Side-chain swaps in a minibinder against an Aequorivita antitoxin

The target was a putative antitoxin component of a toxin-antitoxin system, a TIGR02293 family protein from Aequorivita, and the sequence used may be just one domain of it.

Target sequence: MLIRTNVVILKTNVFAMSYDEQNIAINEVNESLSVYVKNIGNVSRKISFADFFQDKMLLVQAIRRGLPYSIFSQIKSFTPFTDADWAEYLDLSSKTLQRYRDDKNFYFKPIHSEKIFELAEVTNFGIEVFGSSEKFYRWLNSPTYSLNGHKPGELIKDSYGKEMVMAELNRIEHGIFA

The site combined helices and loops. One helical stretch of the target displayed Glu28, Glu31 and Lys38, and another ran from Tyr69 through Ser77 into a loop spanning Thr79 to Thr82. Asp83, Arg101, Glu134 and Tyr137 also belonged to this surface. Against it lay a 70-residue minibinder, using two helices and the loop between them.

Starting binder: KPREDMTPEELAEADEVQRILVKVANIVLKNKLAKARMYLAKGYIDEDEYEREVESAYLDYQAALDEAYQ

Backbone model:
Amino acid sequence: MLIRTNVVILKTNVFAMSYDEQNIAINEVNESLSVYVKNIGNVSRKISFADFFQDKMLLVQAIRRGLPYSIFSQIKSFTPFTDADWAEYLDLSSKTLQRYRDDKNFYFKPIHSEKIFELAEVTNFGIEVFGSSEKFYRWLNSPTYSLNGHKPGELIKDSYGKEMVMAELNRIEHGIFA
Amino acid sequence: KPREDMTPEELAEADEVQRILVKVANIVLKNKLAKARMYLAKGYIDEDEYEREVESAYLDYQAALDEAYQ
């Protein structure tokens, strides 16, 4: 049983893996993705999330089959979003997500699977631009002049807002001095 | 398919998948705990949110192990 006090948690948590070590974690998550993809698309070789997002047929197959909760859980670990953020982005209650976790035969519906993959893709690019998931999260929560004062994290809830955020990330990468 | 009905090649593949899933479950837990601790320290989440994130990380871990051993 998890101890619910911060004092006990801090005393028992003796490792200090830096969140900035996510590049190593991304490689390990890519191994798990390769296992999942082998089962849905007859892909016999290892792939990365970057390779996966470039293969539109494989993406369609994965979305149609639906994500198991375990793949969603892995995606949560390398993205900057909290569980509360994810519940909001998916428009699901925390109780609903808990029920999905407890259902060994559960697969996300296509609309939720697609949103999960979209946010993973945005995260991969955001980490590339800012150098770390934490720096990207800080930017997501900062009112941004070029986005008319909106926080980028508020805009990524839907496809048009995501496109605006991706365009801004691209501008930051290429036009910081302009 | 029960392990007793598997060929040696099927058994090796199943064992490799299990090893990968357990390895990833451990890494995922470590990442989620490190993120929660950092977010609390930086003030992105309060103590109630921190406790919920930690609890969720352990529940996700248990579910991942259950899958790996099934």

All structures and binding effects described here were computed, not measured. Each round made a swap in the binder and compared the result with the reference, meaning the best design up to that point.

The first round tried V24L, and predicted affinity decreased sharply. Val24, in the binder's first helix, had rested against target Glu28, Ser32 and Gln74. Leucine kept Glu28 and Gln74 but exchanged Ser32 for Val29. Elsewhere, binder Lys30 gained a salt bridge to target Glu21, while binder Glu13, Val17 and Val28 lost their respective contacts with target Lys38, Val35 and Gln74. The longer side chain may have nudged the helix out of its seat.

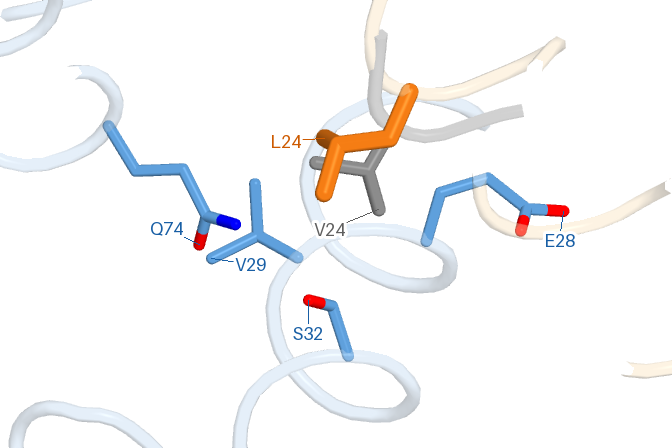
V24L beside target Glu28, Val29, Ser32 and Gln74, with the old side chain gray, the new one orange and target residues blue. Only one of the repeated predictions is pictured each time, with dashes for its possible hydrogen bonds; only those that persist from model to model count as bonds in the text.

Next came K35S, which brought a large decrease in predicted affinity. From the first helix, binder Lys35 had hydrogen-bonded to the backbone of target Lys76, Thr79 and Phe81. With serine, the binder could not be placed reliably. Backbone carbonyls at the end of a helix make a natural home for a positive group, and serine probably lacked both the reach and the charge to use it.

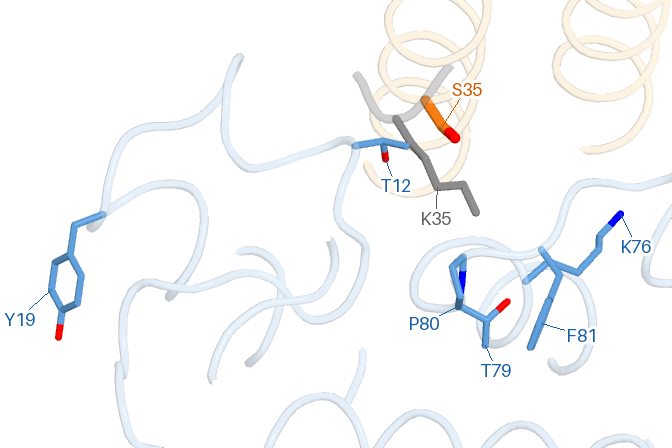
K35S with target Lys76, Thr79, Pro80 and Phe81.

With D60N, in the second helix, predicted affinity fell steeply. Binder Asp60 had formed salt bridges with target Lys76 and Arg101, and had both touched and hydrogen-bonded to Tyr69 and Ser73. The variant yielded no trustworthy complex. Asparagine is nearly the same size as aspartate but neutral, which points to the negative charge as the thing this basic patch needed.

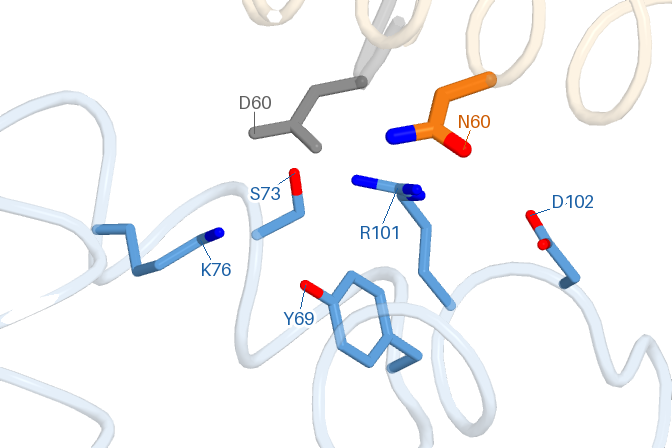
D60N among target Tyr69, Ser73, Lys76 and Arg101.

Round four, E53K, also lowered predicted affinity greatly. Binder Glu53, in the second helix, had lain against target Thr82 and Asp83, accepting a hydrogen bond from the Asp83 backbone despite the like charge nearby. Lysine might seem a better neighbor for an aspartate, yet no dependable binding arrangement emerged. It cannot accept that hydrogen bond, which perhaps mattered more than relieving the repulsion.

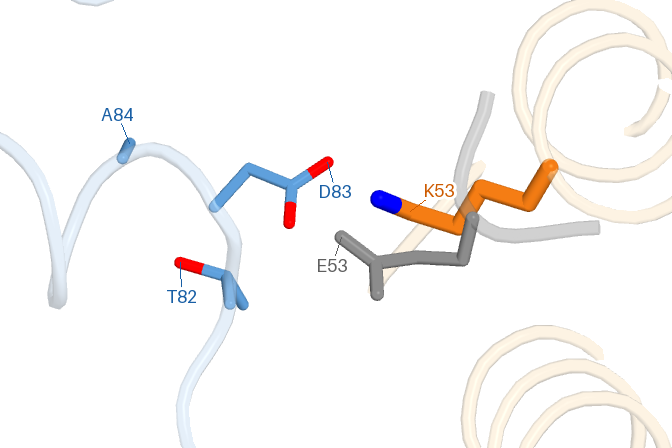
E53K next to target Thr82, Asp83 and Ala84.

The swap E13W produced a large decrease in predicted affinity. Binder Glu13, early in the first helix, had made a salt bridge with target Lys38, and with tryptophan the binder's position became uncertain. The lost charge pair or the added bulk could have been responsible, and this round could not separate them.

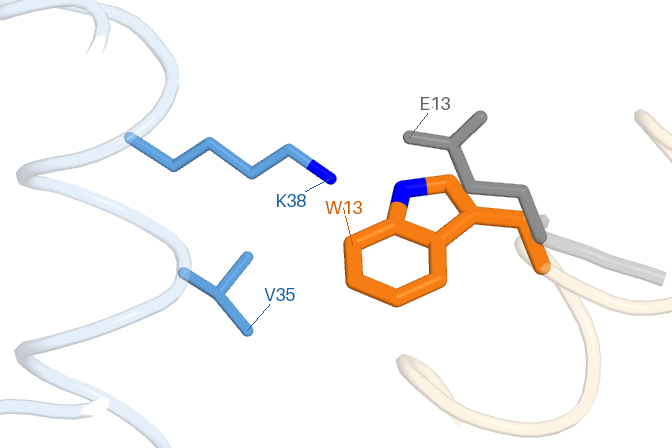
E13W near target Val35 and Lys38.

For K23L, predicted affinity was again far below the reference. Binder Lys23, midway along the first helix, had leaned on target Glu28 and formed a salt bridge with it. The leucine variant had no convincing bound structure. A purely hydrophobic side chain presumably had little to offer this acidic surface.

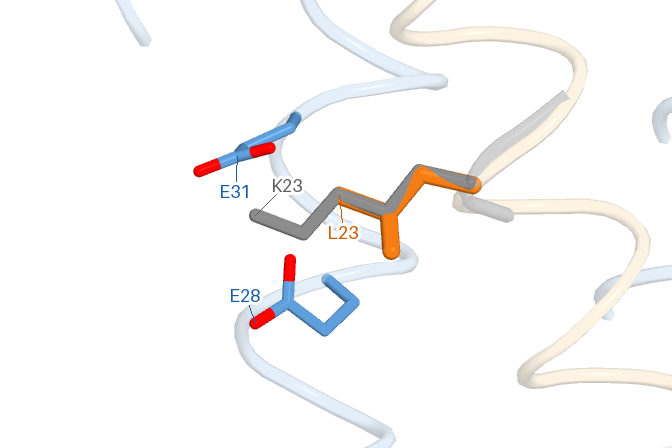
K23L, laid onto the earlier design's pose, with target Glu28 and Glu31.

Round seven tested L59V, and predicted affinity decreased. Leu59, in the binder's second helix, had touched target Arg101, and valine still did. Binder Asn31 picked up target Phe78, while binder Lys32 lost its hydrogen bond to the target Ser73 backbone. These contacts did not clearly explain the result, although valine is shorter than leucine and generally less comfortable in a helix.

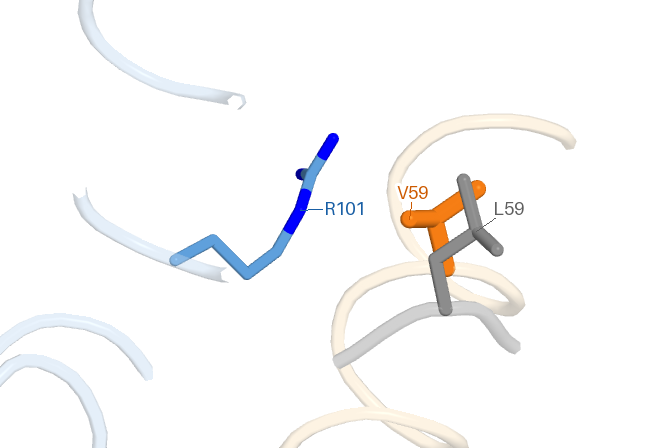
L59V alongside target Arg101.

Then came K23R, and predicted affinity increased. Arginine preserved the salt bridge that binder Lys23 had made with target Glu28, though the lysine's packing against that residue did not show up in this comparison. With no new partner to account for the gain, one possibility is that arginine's broad, flat charged group paired better with the carboxylate. K23R was carried forward in the new reference.

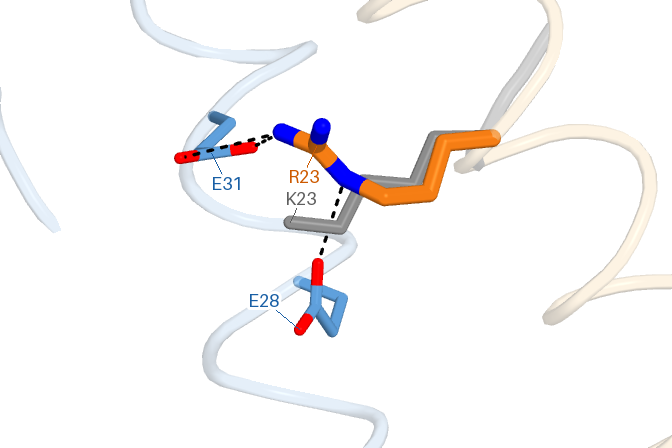
K23R facing target Glu28 and Glu31.

On that background, N31F caused a steep drop in predicted affinity. Binder Asn31, in the first helix, had only grazed target Ser77. Phenylalanine reached target Leu10, Val14, Met17, Ser77 and Phe78, while binder Lys32 lost its bond to the target Ser73 backbone. So much hydrophobic contact looks attractive, and the contacts alone did not explain the drop. The ring may have crowded a space better suited to something small.

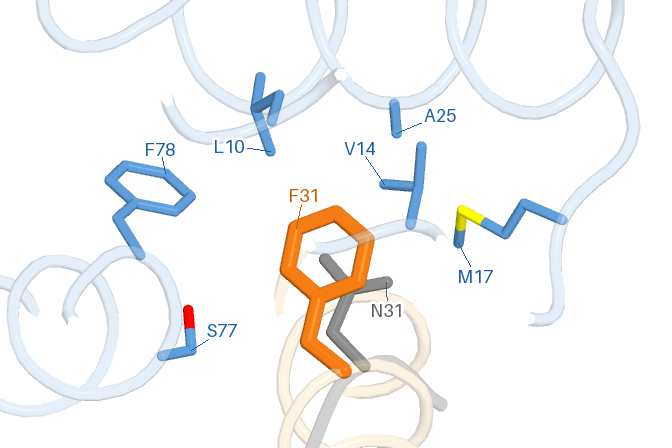
N31F amid target Leu10, Val14, Met17, Ser77 and Phe78.

One position along, K32F increased predicted affinity. Binder Lys32 had hydrogen-bonded to the side chain and backbone of target Ser73 and touched Ser77, but it also sat close to the positive charge of target Lys76. Phenylalanine gave up the hydrogen bonds and lay against Lys76 and Ser77, and binder Asn31 settled onto target Ser77 as well. Replacing repulsion with a ring that could rest on a lysine's hydrocarbon stem likely outweighed the lost bonds. The reference became K23R/K32F.

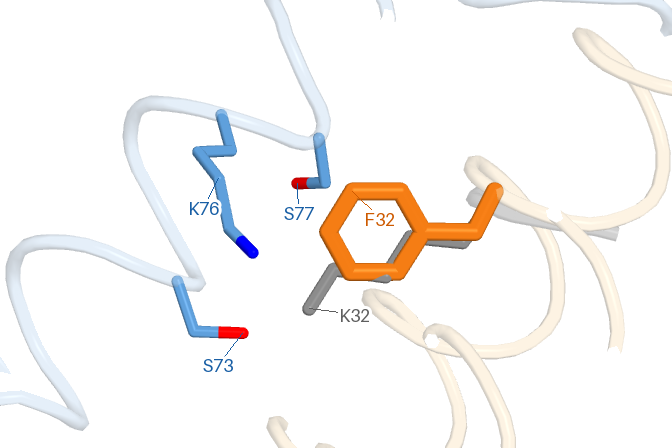
K32F with target Ser73, Lys76 and Ser77.

Round eleven made the swap R23A, and the decrease in predicted affinity was large. In the reference, binder Arg23 both lay against target Glu28 and paired with its charge, whereas alanine made no lasting contact. The binder shifted, and its Val24, Asn31 and Ala34 parted from target Ser32, Ser77 and Phe15, respectively. This suggested that a long side chain at position 23 helped keep the first helix in place.

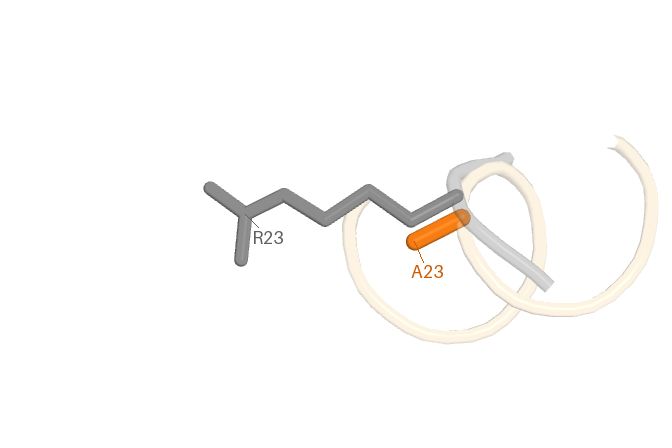
R23A, with the old binder laid onto the new pose and no target residue near enough to be drawn.

Under K35V, predicted affinity fell a long way. Binder Lys35 had been bonding to the backbone of target Lys76, Thr79 and Phe81 and resting on Pro80. Valine, like serine before it, left the complex poorly defined. Short replacements, polar or hydrophobic, apparently could not stand in for a long hydrogen-bond donor.

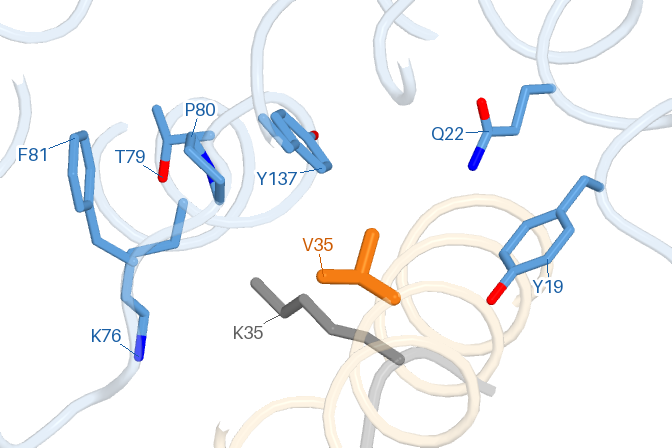
K35V near target Lys76, Thr79, Pro80 and Phe81.

The following round, E53W, decreased predicted affinity. Tryptophan still touched target Thr82 but lost the glutamate's contact with Asp83, including the backbone hydrogen bond. Binder Arg23 gained a salt bridge to target Glu31 and binder Tyr58 reached target Val7, but binder Ala34 left target Phe15 and binder Lys35 lost its bond to the target Phe81 backbone. Both lysine and tryptophan removed the like charge at position 53 and both fared worse, consistent with a need for a hydrogen-bond acceptor.

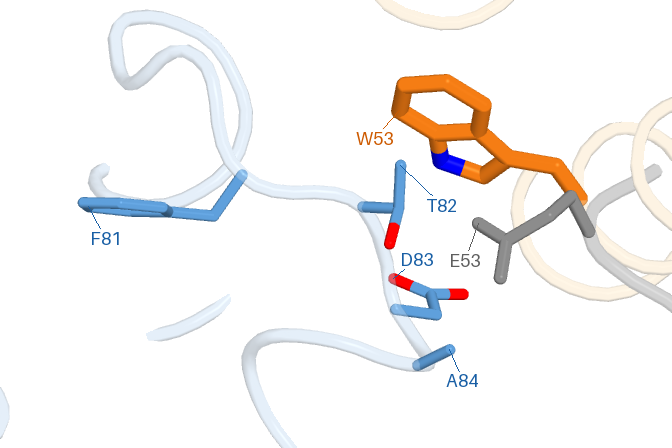
E53W beside target Phe81, Thr82, Asp83 and Ala84.

A63V left predicted affinity about the same, so it was not adopted. Binder Ala63, in the second helix, had touched target Arg101, and valine added Tyr69. Binder Asp60 gained packing on target Ser73, binder Tyr39 lost packing on target Pro80, and binder Glu53 no longer had the charge of target Asp83 close by. There seemed to be room for a slightly larger residue, but no net reward.

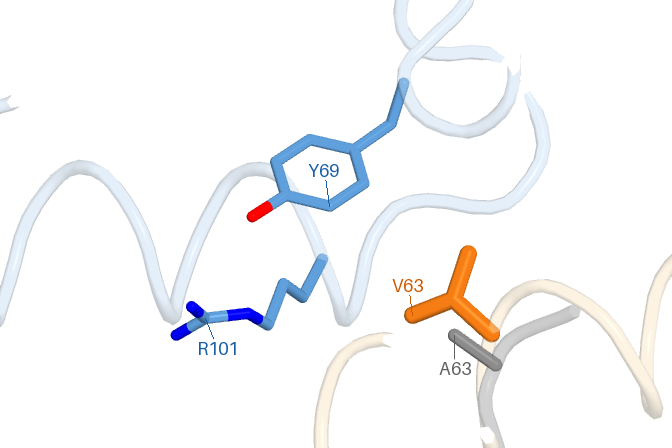
A63V with target Tyr69 and Arg101.

After A34N, predicted affinity was essentially unchanged, and the reference stood. Binder Ala34, in the first helix, had rested on target Phe15, while asparagine found no consistent partner. That small hydrophobic contact evidently contributed little.

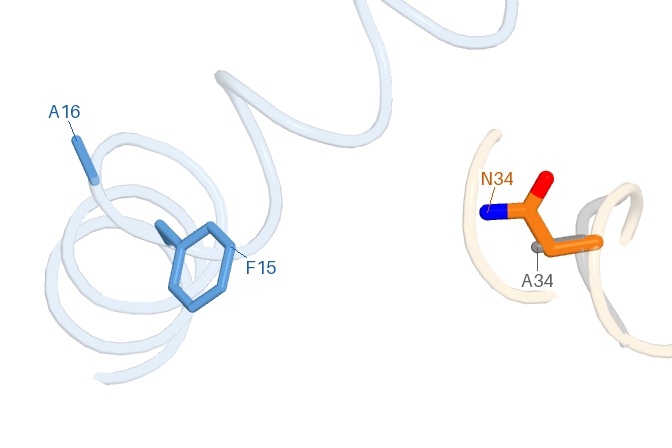
A34N next to target Phe15 and Ala16.

The swap K35R made no appreciable difference to predicted affinity. Arginine reproduced the lysine's hydrogen bonds to the backbone of target Lys76, Thr79 and Phe81, and its contact with Pro80. Binder Ala34 and Glu53 lost packing on target Phe15 and Asp83, respectively, at no evident cost. Set beside serine and valine, this suggested that length and a positive donor group were what counted. The reference kept its lysine.

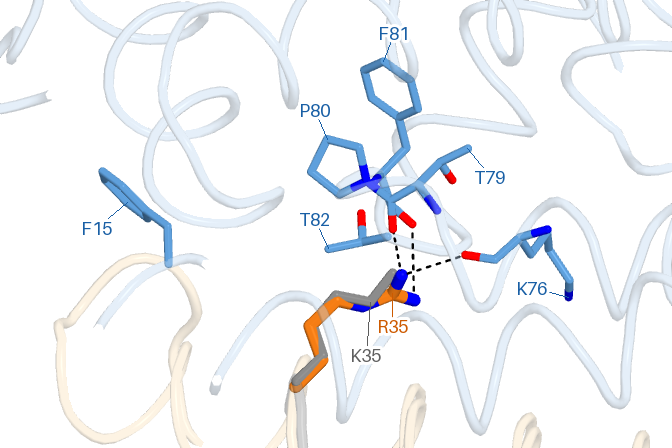
K35R with target Lys76, Thr79, Pro80 and Phe81.

With R23E, predicted affinity decreased. Glutamate still lay against target Glu28 but could not make the arginine's salt bridge, and binder Val24 lost target Ser32. The charge reversal cost less than alanine had, and unlike the leucine variant this one still had a defined bound structure. A long polar side chain may therefore have supplied part of what position 23 needed, and positive charge the rest.

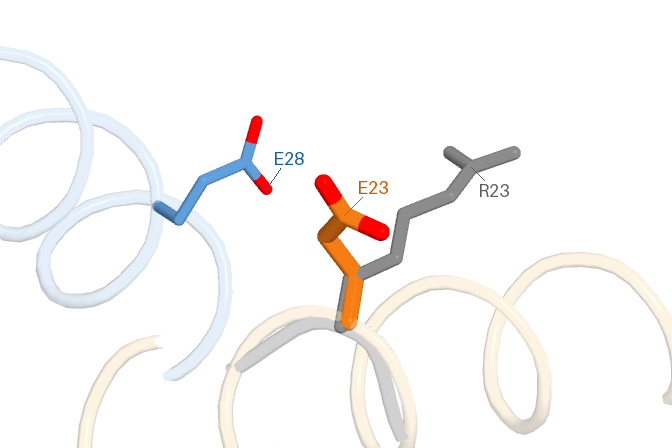
R23E beside target Glu28.

The best design overall was K23R/K32F, whose predicted affinity was far higher than that of the starting binder and whose interface was modelled with confidence.

Final binder: KPREDMTPEELAEADEVQRILVRVANIVLKNFLAKARMYLAKGYIDEDEYEREVESAYLDYQAALDEAYQ

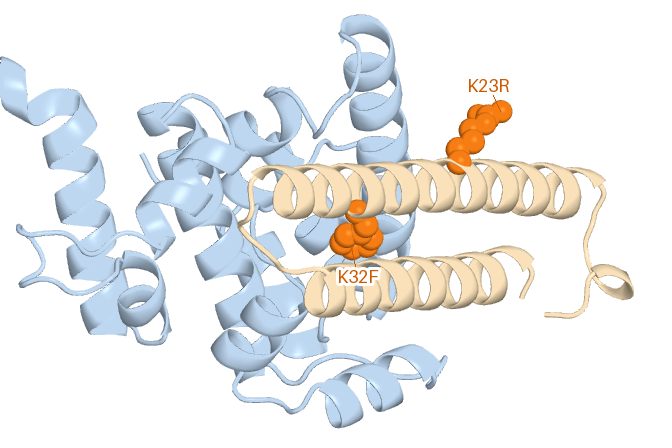
The whole final complex, with the target pale blue, the binder pale orange and the side chains that differ from the start as orange spheres.

For this target, the predictions favored a binder held by well-placed charges. Binder position 35 needed lysine or arginine to reach the backbone of target Lys76, Thr79 and Phe81. Position 60 needed its aspartate beside target Lys76 and Arg101, and position 23 did best with arginine facing target Glu28. Glutamate was preferred at 13, opposite target Lys38, and at 53, where it bonded to the target Asp83 backbone. At 32, phenylalanine against target Lys76 and Ser77 was favored over a competing positive charge.

The predictions also favored keeping valine at binder position 24, asparagine at 31 and leucine at 59, while 34 and 63 tolerated the modest changes tried. Binder Met38, Tyr39, Lys42 and Tyr44 covered the area around target Pro80, Glu134 and Tyr137 but were never varied. The things to avoid were shortening the side chain at 35, removing or reversing the key charges, and adding bulk at 24 or 31, even where it brought new contacts.